Student: An asparagine sits amid a helical patch on our target, a 4-oxalocrotonate tautomerase domain-containing protein from Acinetobacter. The target reads: MLKVSICECRTRKEELEKALTNQIAELVNKFEIETGVNVRDIYLNFTDVSEIDRPDKYVFTSVTVRTLESD

The starting antibody Fv, our first baseline, reads: VH: EVQLQESGAELVRPGTSVKMSCKAAGYFFTYYTMGWVKQRPGHGLEWIGDIDPASGKINYNEKFKGKATLTADTSSSTAYMQLSSLTSEDSALYYCARGLFYTPGSFAYWGQGTLVTVSA VL: DIVMTQSPASLSASVGETVTITCRASENVKSELTWYQQKQGKSPQLLVYNAYYLQEGVPSRFSGSGSGTQFSLKINSLQPEDFGSYYCQHDKSLPYTFGTGTKLEIK

Here is the predicted structure of the unmutated complex.
Amino acid sequence: MLKVSICECRTRKEELEKALTNQIAELVNKFEIETGVNVRDIYLNFTDVSEIDRPDKYVFTSVTVRTLESD
Amino acid sequence: EVQLQESGAELVRPGTSVKMSCKAAGYFFTYYTMGWVKQRPGHGLEWIGDIDPASGKINYNEKFKGKATLTADTSSSTAYMQLSSLTSEDSALYYCARGLFYTPGSFAYWGQGTLVTVSA
Amino acid sequence: DIVMTQSPASLSASVGETVTITCRASENVKSELTWYQQKQGKSPQLLVYNAYYLQEGVPSRFSGSGSGTQFSLKINSLQPEDFGSYYCQHDKSLPYTFGTGTKLEIK
Repeated sequence: MLKVSICECRTRKEELEKALTNQIAELVNKFEIETGVNVRDIYLNFTDVSEIDRPDKYVFTSVTVRTLESD
Repeated sequence: EVQLQESGAELVRPGTSVKMSCKAAGYFFTYYTMGWVKQRPGHGLEWIGDIDPASGKINYNEKFKGKATLTADTSSSTAYMQLSSLTSEDSALYYCARGLFYTPGSFAYWGQGTLVTVSA
Repeated sequence: DIVMTQSPASLSASVGETVTITCRASENVKSELTWYQQKQGKSPQLLVYNAYYLQEGVPSRFSGSGSGTQFSLKINSLQPEDFGSYYCQHDKSLPYTFGTGTKLEIK
């Protein structure tokens, strides 16, 4: 159920993007400093749990990290 | 863990200059903006400016232009602030503070502060 | 410069109470608002950024809300370690400016 306007939704989406970027950067920085291993990619996985006759729904399930070995 | 270690307290005379340091550890120094903040009673917290160590870009609060000079040395992971033409109004606690990656104006990590006392 | 005004300037409360601190910006800062906590003799610590998001390690009893010119920091079920000073700050435009501060004292 949409609790905010479409314009507010776009603004809130931008805020979410900033927060995720900030948090991922802190975790990646810590990992790379501690291990010496460079992170190449991070993949965020969502699973379709939609039901017939209901609005589409996806849920966050996992993260996959790809690294460059022996940096 | 992220650490910002500032240089020690300074007792200086009016009209002189002081240069303080902020040594960064626990993160890639060039990936984040370093800010500087002044704190004294009656004036709260004041943003002085910031520096991007990668590009060397500096933003100053107009109030502090001509007073503060920000520099950074990427080889030593150290940011510096020089205050010139010191007066009693410059007596304060000065912090270095590191911004967040995408929101550099939100200061996630702070040094312990450098106390500057300007005394005649 | 955007002026950030906090209220109340000081507040006394008991452990276990819920308190709300407010911050008003003189211009629309959207959601570009940060909350800091500063304990006596210590450096400020980031609590909330972008008005809503808790910094890593901040307890969930803290929550931020608001947008535009009116913002609040809510602290549910106060703990002894929550007493100290609280500051808001905008990063909408240069110069960044801090609020006037709110001192939270034990009753």

Tutor: That is N22, which both VH and VL touch. Numbering is sequential along each chain, and residues without a VH or VL label are the target's. All structures and binding effects here are predictions, not experimental findings.

Student: Does VH Y32->L with VH L100->T improve or worsen predicted binding?

Tutor: It worsens it. VH Y32 in CDR-H1 grazes A25, E26 and N29, while VH L100 in CDR-H3 rests against N22. The variant has no reliable pose, and neither mutation can be singled out.

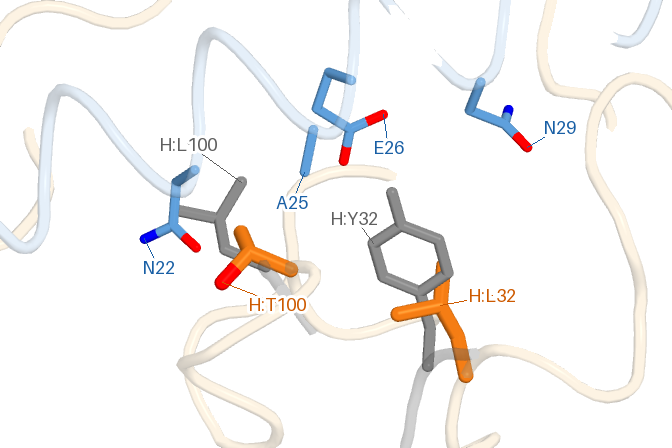
VH Y32->L and L100->T near N22, A25, E26 and N29, with old side chains gray, new ones orange and target residues blue. Throughout, dashed lines are the polar contacts of just the one model drawn; the text goes by what most predictions agree on, which may be fewer bonds.

Student: With VH Y27->K, VH R98->H and VL Y49->Q, is modelled binding less or more avid?

Tutor: Less avid, with no dependable pose. VH Y27 only brushes the target, but VH R98 forms a salt bridge with E26, and framework residue VL Y49 lies against A19 and N22 and hydrogen-bonds to Q23. Histidine, shorter and mostly uncharged, probably cannot sustain that bridge.

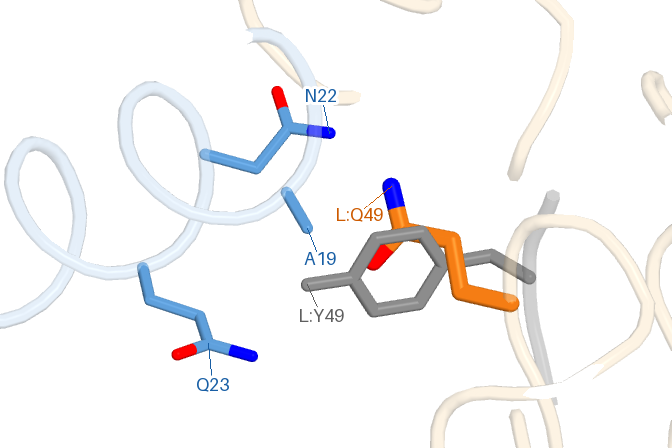
VL Y49->Q laid onto the baseline pose near A19, N22 and Q23.

Student: What is the net effect of VH F28->W?

Tutor: Essentially none is predicted. Both rings cover E32 and I33. Tryptophan adds packing on N29 and a hydrogen bond to E32, but backbone hydrogen bonds disappear here with N29 and between VL Y49 and A19, perhaps offsetting that.

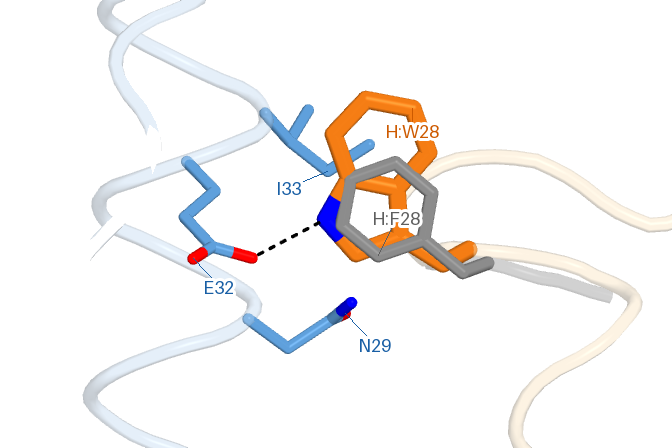
VH F28->W beside N29, E32 and I33.

Student: Does VL Y53->S cost us anything?

Tutor: No, predicted binding holds. This CDR-L2 tyrosine leans on E15 and A19, whereas serine only skims A19, so the ring seems dispensable.

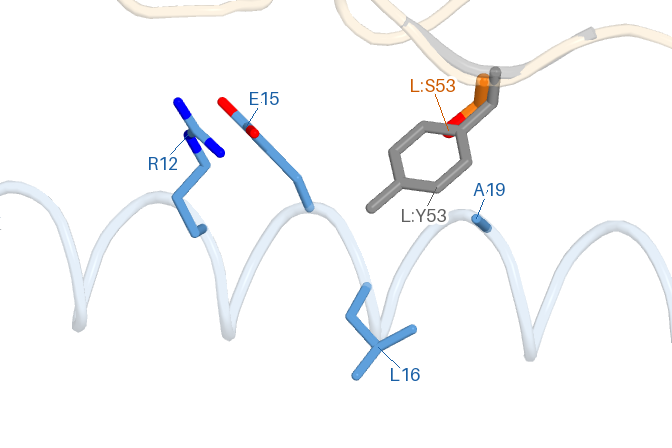
VL Y53->S near R12, E15, L16 and A19.

Student: How does a variant with VH F101->G, VL Y53->F and VL K92->Y fare?

Tutor: Worse in the predictions, and its placement is uncertain. VL K92 has no stable contact to lose, and VL position 53 tolerates serine. I suspect the glycine, which removes the ring covering T21 and A25 and may loosen CDR-H3.

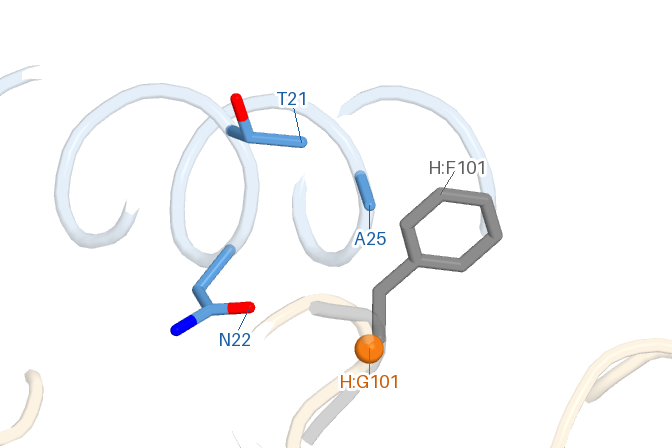
VH F101->G laid onto the baseline pose near T21, N22 and A25.

Student: Does VL Y52->N help or hurt?

Tutor: Neither; the prediction looks neutral. Tyrosine lies against R12 and E15, while asparagine makes no lasting contact, and VL Y49 loses its bond to the A19 backbone. Apparently these contacts contribute little.

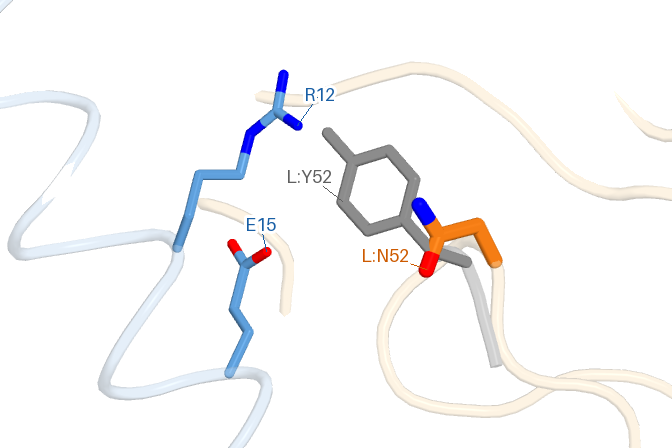
VL Y52->N near R12 and E15.

Student: Is VH F101->D with VH T103->E expected to bind less or more avidly?

Tutor: Less avidly, without a trustworthy pose. Acids replace the ring over T21 and A25 and the threonine that touches K18 and hydrogen-bonds to N22. Burying charge there is plausibly costly.

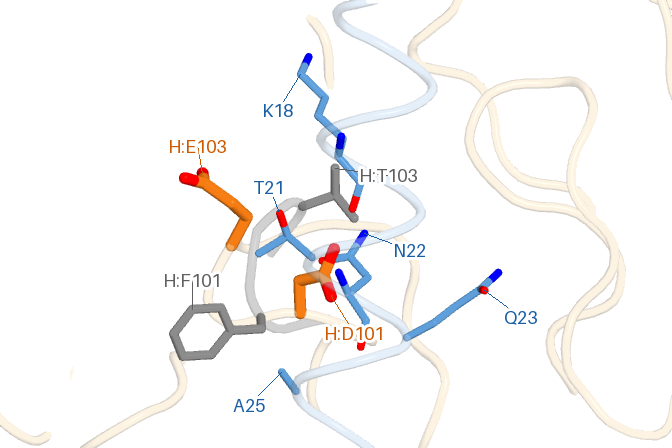
VH F101->D and T103->E laid onto the baseline pose near K18, T21, N22 and A25.

Student: What is the net effect of VH L100->R?

Tutor: A predicted loss, and no convincing pose. Leucine fits against N22, where a long, charged arginine may lack room. This lone mutation shows that the position is sensitive.

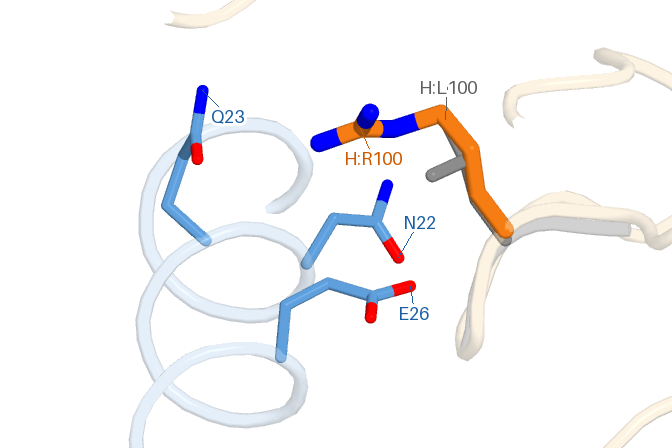
VH L100->R near N22, Q23 and E26.

Student: Do VH R98->N, VH F101->M and VL Y52->K together cost us anything?

Tutor: Yes, modelled binding drops and the pose is unresolved. Asparagine cannot form the E26 salt bridge, and methionine lacks the flat ring covering T21 and A25. Either could matter more than losing the dispensable VL Y52.

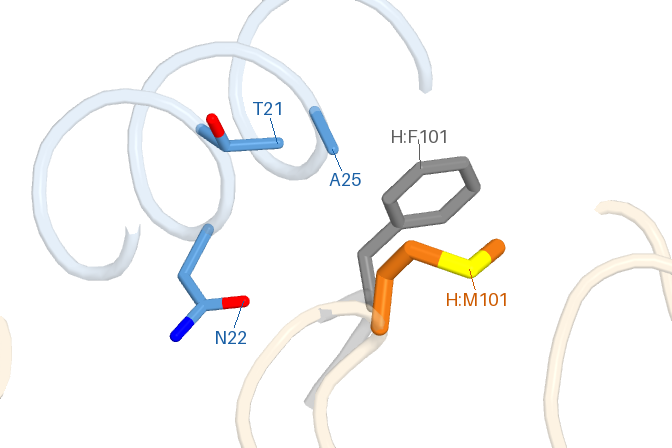
VH F101->M laid onto the baseline pose near T21, N22 and A25.

Student: How does VL Y49->W fare against the baseline?

Tutor: About equally, by prediction. Tryptophan covers A19, N22 and Q23 but gives up tyrosine's hydrogen bonds. Meanwhile VH Y32 gains a bond to the A25 backbone, and VL Y53 leaves E15. Aromatic packing may suffice here. The starting design remains the baseline.

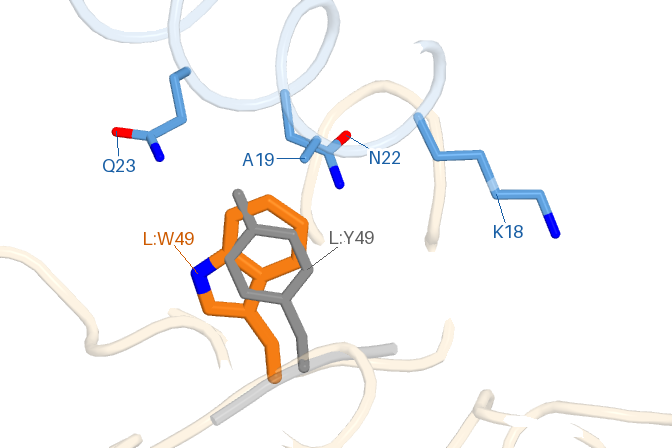
VL Y49->W beside K18, A19, N22 and Q23.

Student: Does VH Y102->V with VL N50->L improve or worsen predicted binding?

Tutor: It improves it greatly, and both mutations enter the baseline. Valine keeps tyrosine's packing on K18 and T21 and its backbone bond to N22. In CDR-L2, asparagine hardly reaches K18 and N22, whereas leucine settles against K18 and A19, though VL Y49 loses its A19 backbone bond. Leucine plausibly suits alanine and lysine's nonpolar stem, but valine may contribute too.

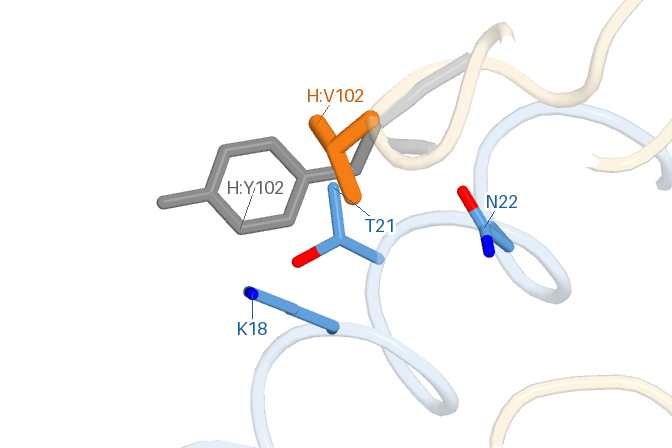
VH Y102->V beside K18, T21 and N22.

Student: With VH R98->Y and VL Y49->N, is modelled binding less or more avid?

Tutor: Much less avid. The E26 salt bridge vanishes, and asparagine trades the ring's packing and Q23 bond for a hydrogen bond to N22. VH Y27 and VH Y109 pick up bonds to E26, apparently too little compensation.

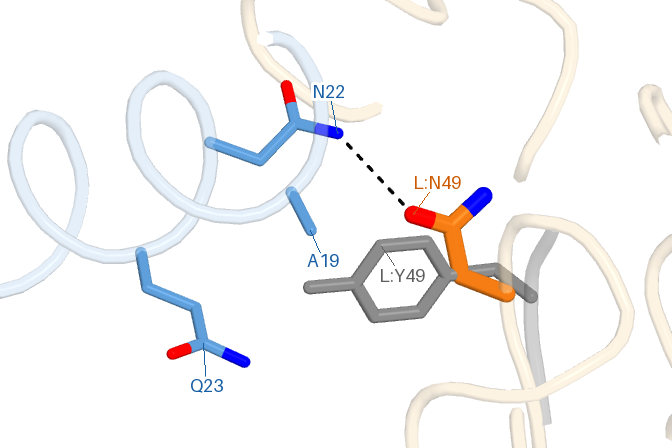
VL Y49->N near A19, N22 and Q23.

Student: What is the net effect of VL Y52->R?

Tutor: A predicted gain, so it joins the baseline. Tyrosine by now hydrogen-bonds to R12 and E15; arginine packs against R12 and forms a salt bridge with E15. That bridge seems to outweigh both the like charge of R12 and VH F101 slipping off T21.

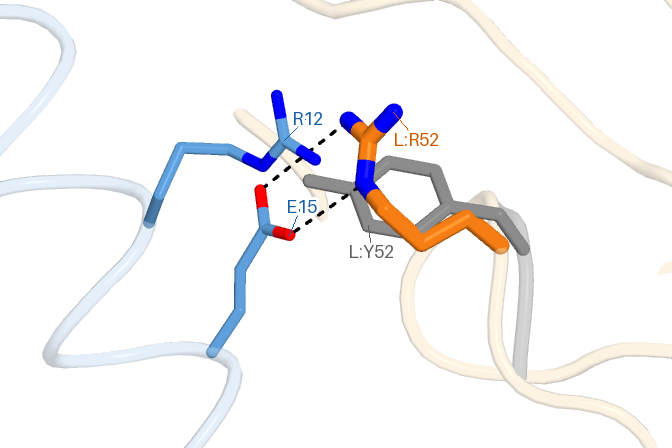
VL Y52->R beside R12 and E15.

Student: Do VH F28->W, VH Y31->D and VH F101->Y cost us anything?

Tutor: No, predicted binding rises, and all three carry forward. Tryptophan keeps phenylalanine's packing on E32 and I33, adds packing and a backbone bond at N29, and hydrogen-bonds to E32. Aspartate bonds to N29, where VH Y31 had no lasting contact. VH Y101 restores contact with T21 while retaining A25 and a backbone bond to N22. Tryptophan alone looked neutral earlier, so the credit stays with the combination.

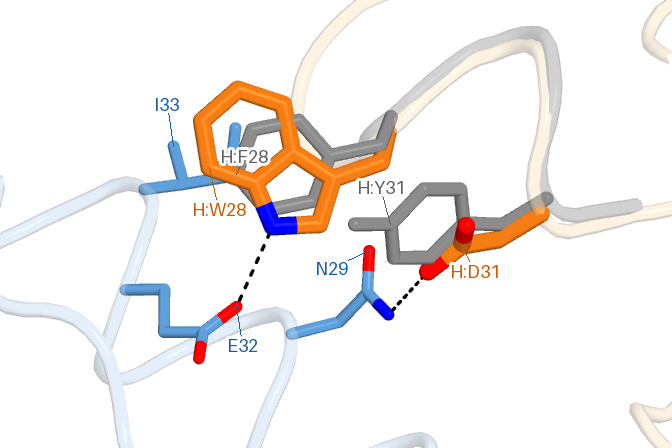
VH F28->W and Y31->D near N29, E32 and I33.

Student: How does VL L50->N with VL R52->Y fare?

Tutor: Worse, in the predictions. These reversions swap leucine's packing on K18 and A19 for glancing contacts, and the E15 salt bridge for simple packing. Both may matter, though the pair cannot isolate leucine's share.

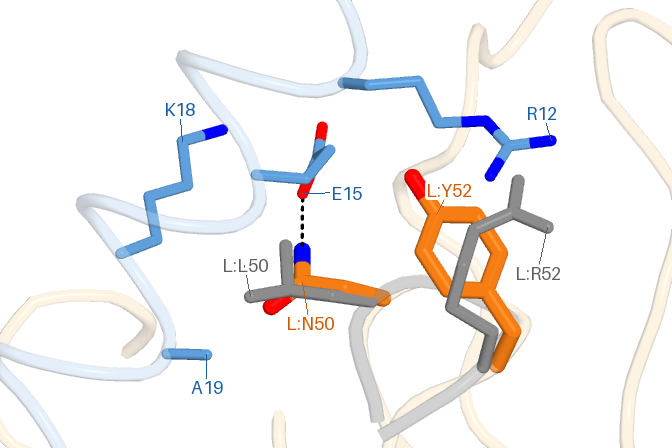
VL L50->N and R52->Y near R12, E15, K18 and A19.

Student: Does VH W28->N improve or worsen predicted binding?

Tutor: It worsens it sharply, leaving no credible pose. Small, polar asparagine presumably cannot cover N29, E32 and I33. Since phenylalanine also serves here, a broad ring looks like the requirement.

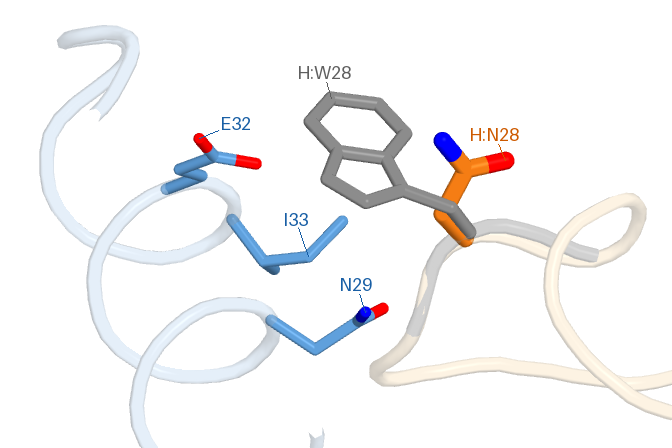
VH W28->N laid onto the baseline pose near N29, E32 and I33.

Student: With VH R98->W, VH T103->D and VL E32->H, is binding expected to be less or more avid?

Tutor: Far less avid, with no settled pose. The mutations remove the charges that pair with E26 and, from CDR-L1, with K18, and replace the threonine bonded to N22. Their separate costs are unknown.

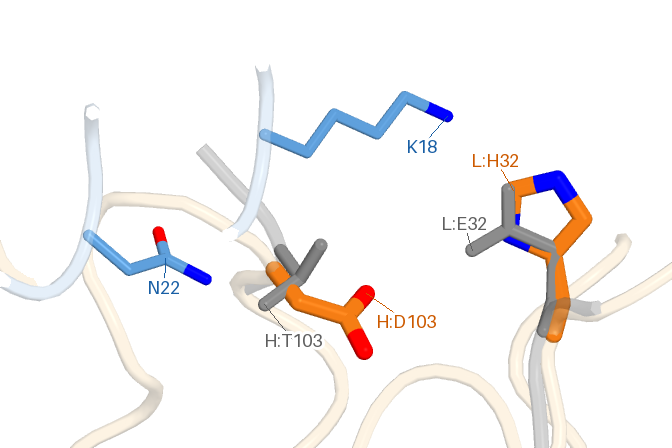
VH T103->D and VL E32->H laid onto the baseline pose near K18 and N22.

Student: What is the net effect of VL S31->D, VL Y49->M and VL L50->M?

Tutor: A predicted loss. Serine hydrogen-bonds to E15, whereas aspartate brings a like charge close and probably repels it. VL M49 touches Q23 without bonding to it, and VL M50 lies against E15 and K18, so both give up A19.

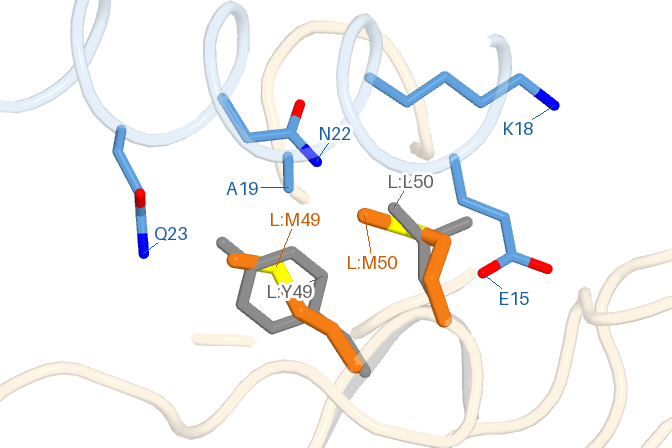
VL Y49->M and L50->M near E15, K18, A19, N22 and Q23.

Student: Which design is best overall?

Tutor: The baseline carrying VH F28->W, Y31->D, F101->Y and Y102->V with VL N50->L and Y52->R. It is predicted to bind far better than the start, with a confidently modelled interface: VH: EVQLQESGAELVRPGTSVKMSCKAAGYWFTDYTMGWVKQRPGHGLEWIGDIDPASGKINYNEKFKGKATLTADTSSSTAYMQLSSLTSEDSALYYCARGLYVTPGSFAYWGQGTLVTVSA VL: DIVMTQSPASLSASVGETVTITCRASENVKSELTWYQQKQGKSPQLLVYLARYLQEGVPSRFSGSGSGTQFSLKINSLQPEDFGSYYCQHDKSLPYTFGTGTKLEIK

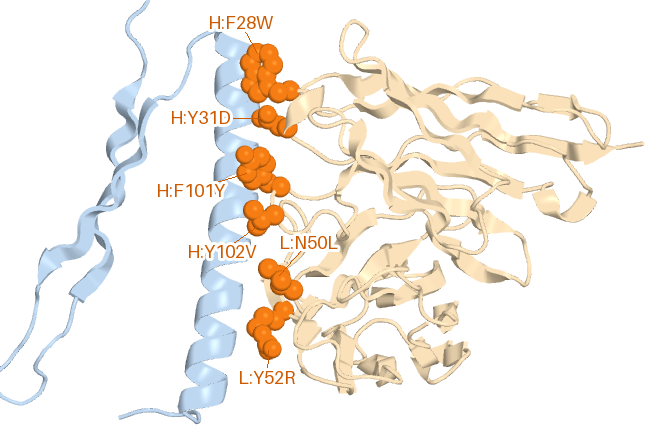
The final complex, with the target pale blue, the binder pale orange and side chains differing from the start as orange spheres.

Student: So what does this target want?

Tutor: The predictions favor a broad ring at VH 28 over E32 and I33, and leucine rather than arginine at VH 100 against N22. They favor arginine at VL 52 for E15, though VL 52 and VL 53 both tolerate losing their rings.

Other preferences rest largely on combined mutations. These include a ring at VH 101 over T21 and A25, compact VH V102 and VH T103 around K18 and N22, VH D31 bonding to N29, and an aromatic at VL 49 with leucine at VL 50 covering A19. Keep VH R98 paired with E26, since every variant replacing it is predicted to bind worse, and keep VL E32 paired with K18.

The predictions argue against a small polar residue at VH 28 and, less directly, against stripping the ring from VH 101, putting acids at VH 101 or VH 103, or facing E15 with another negative charge.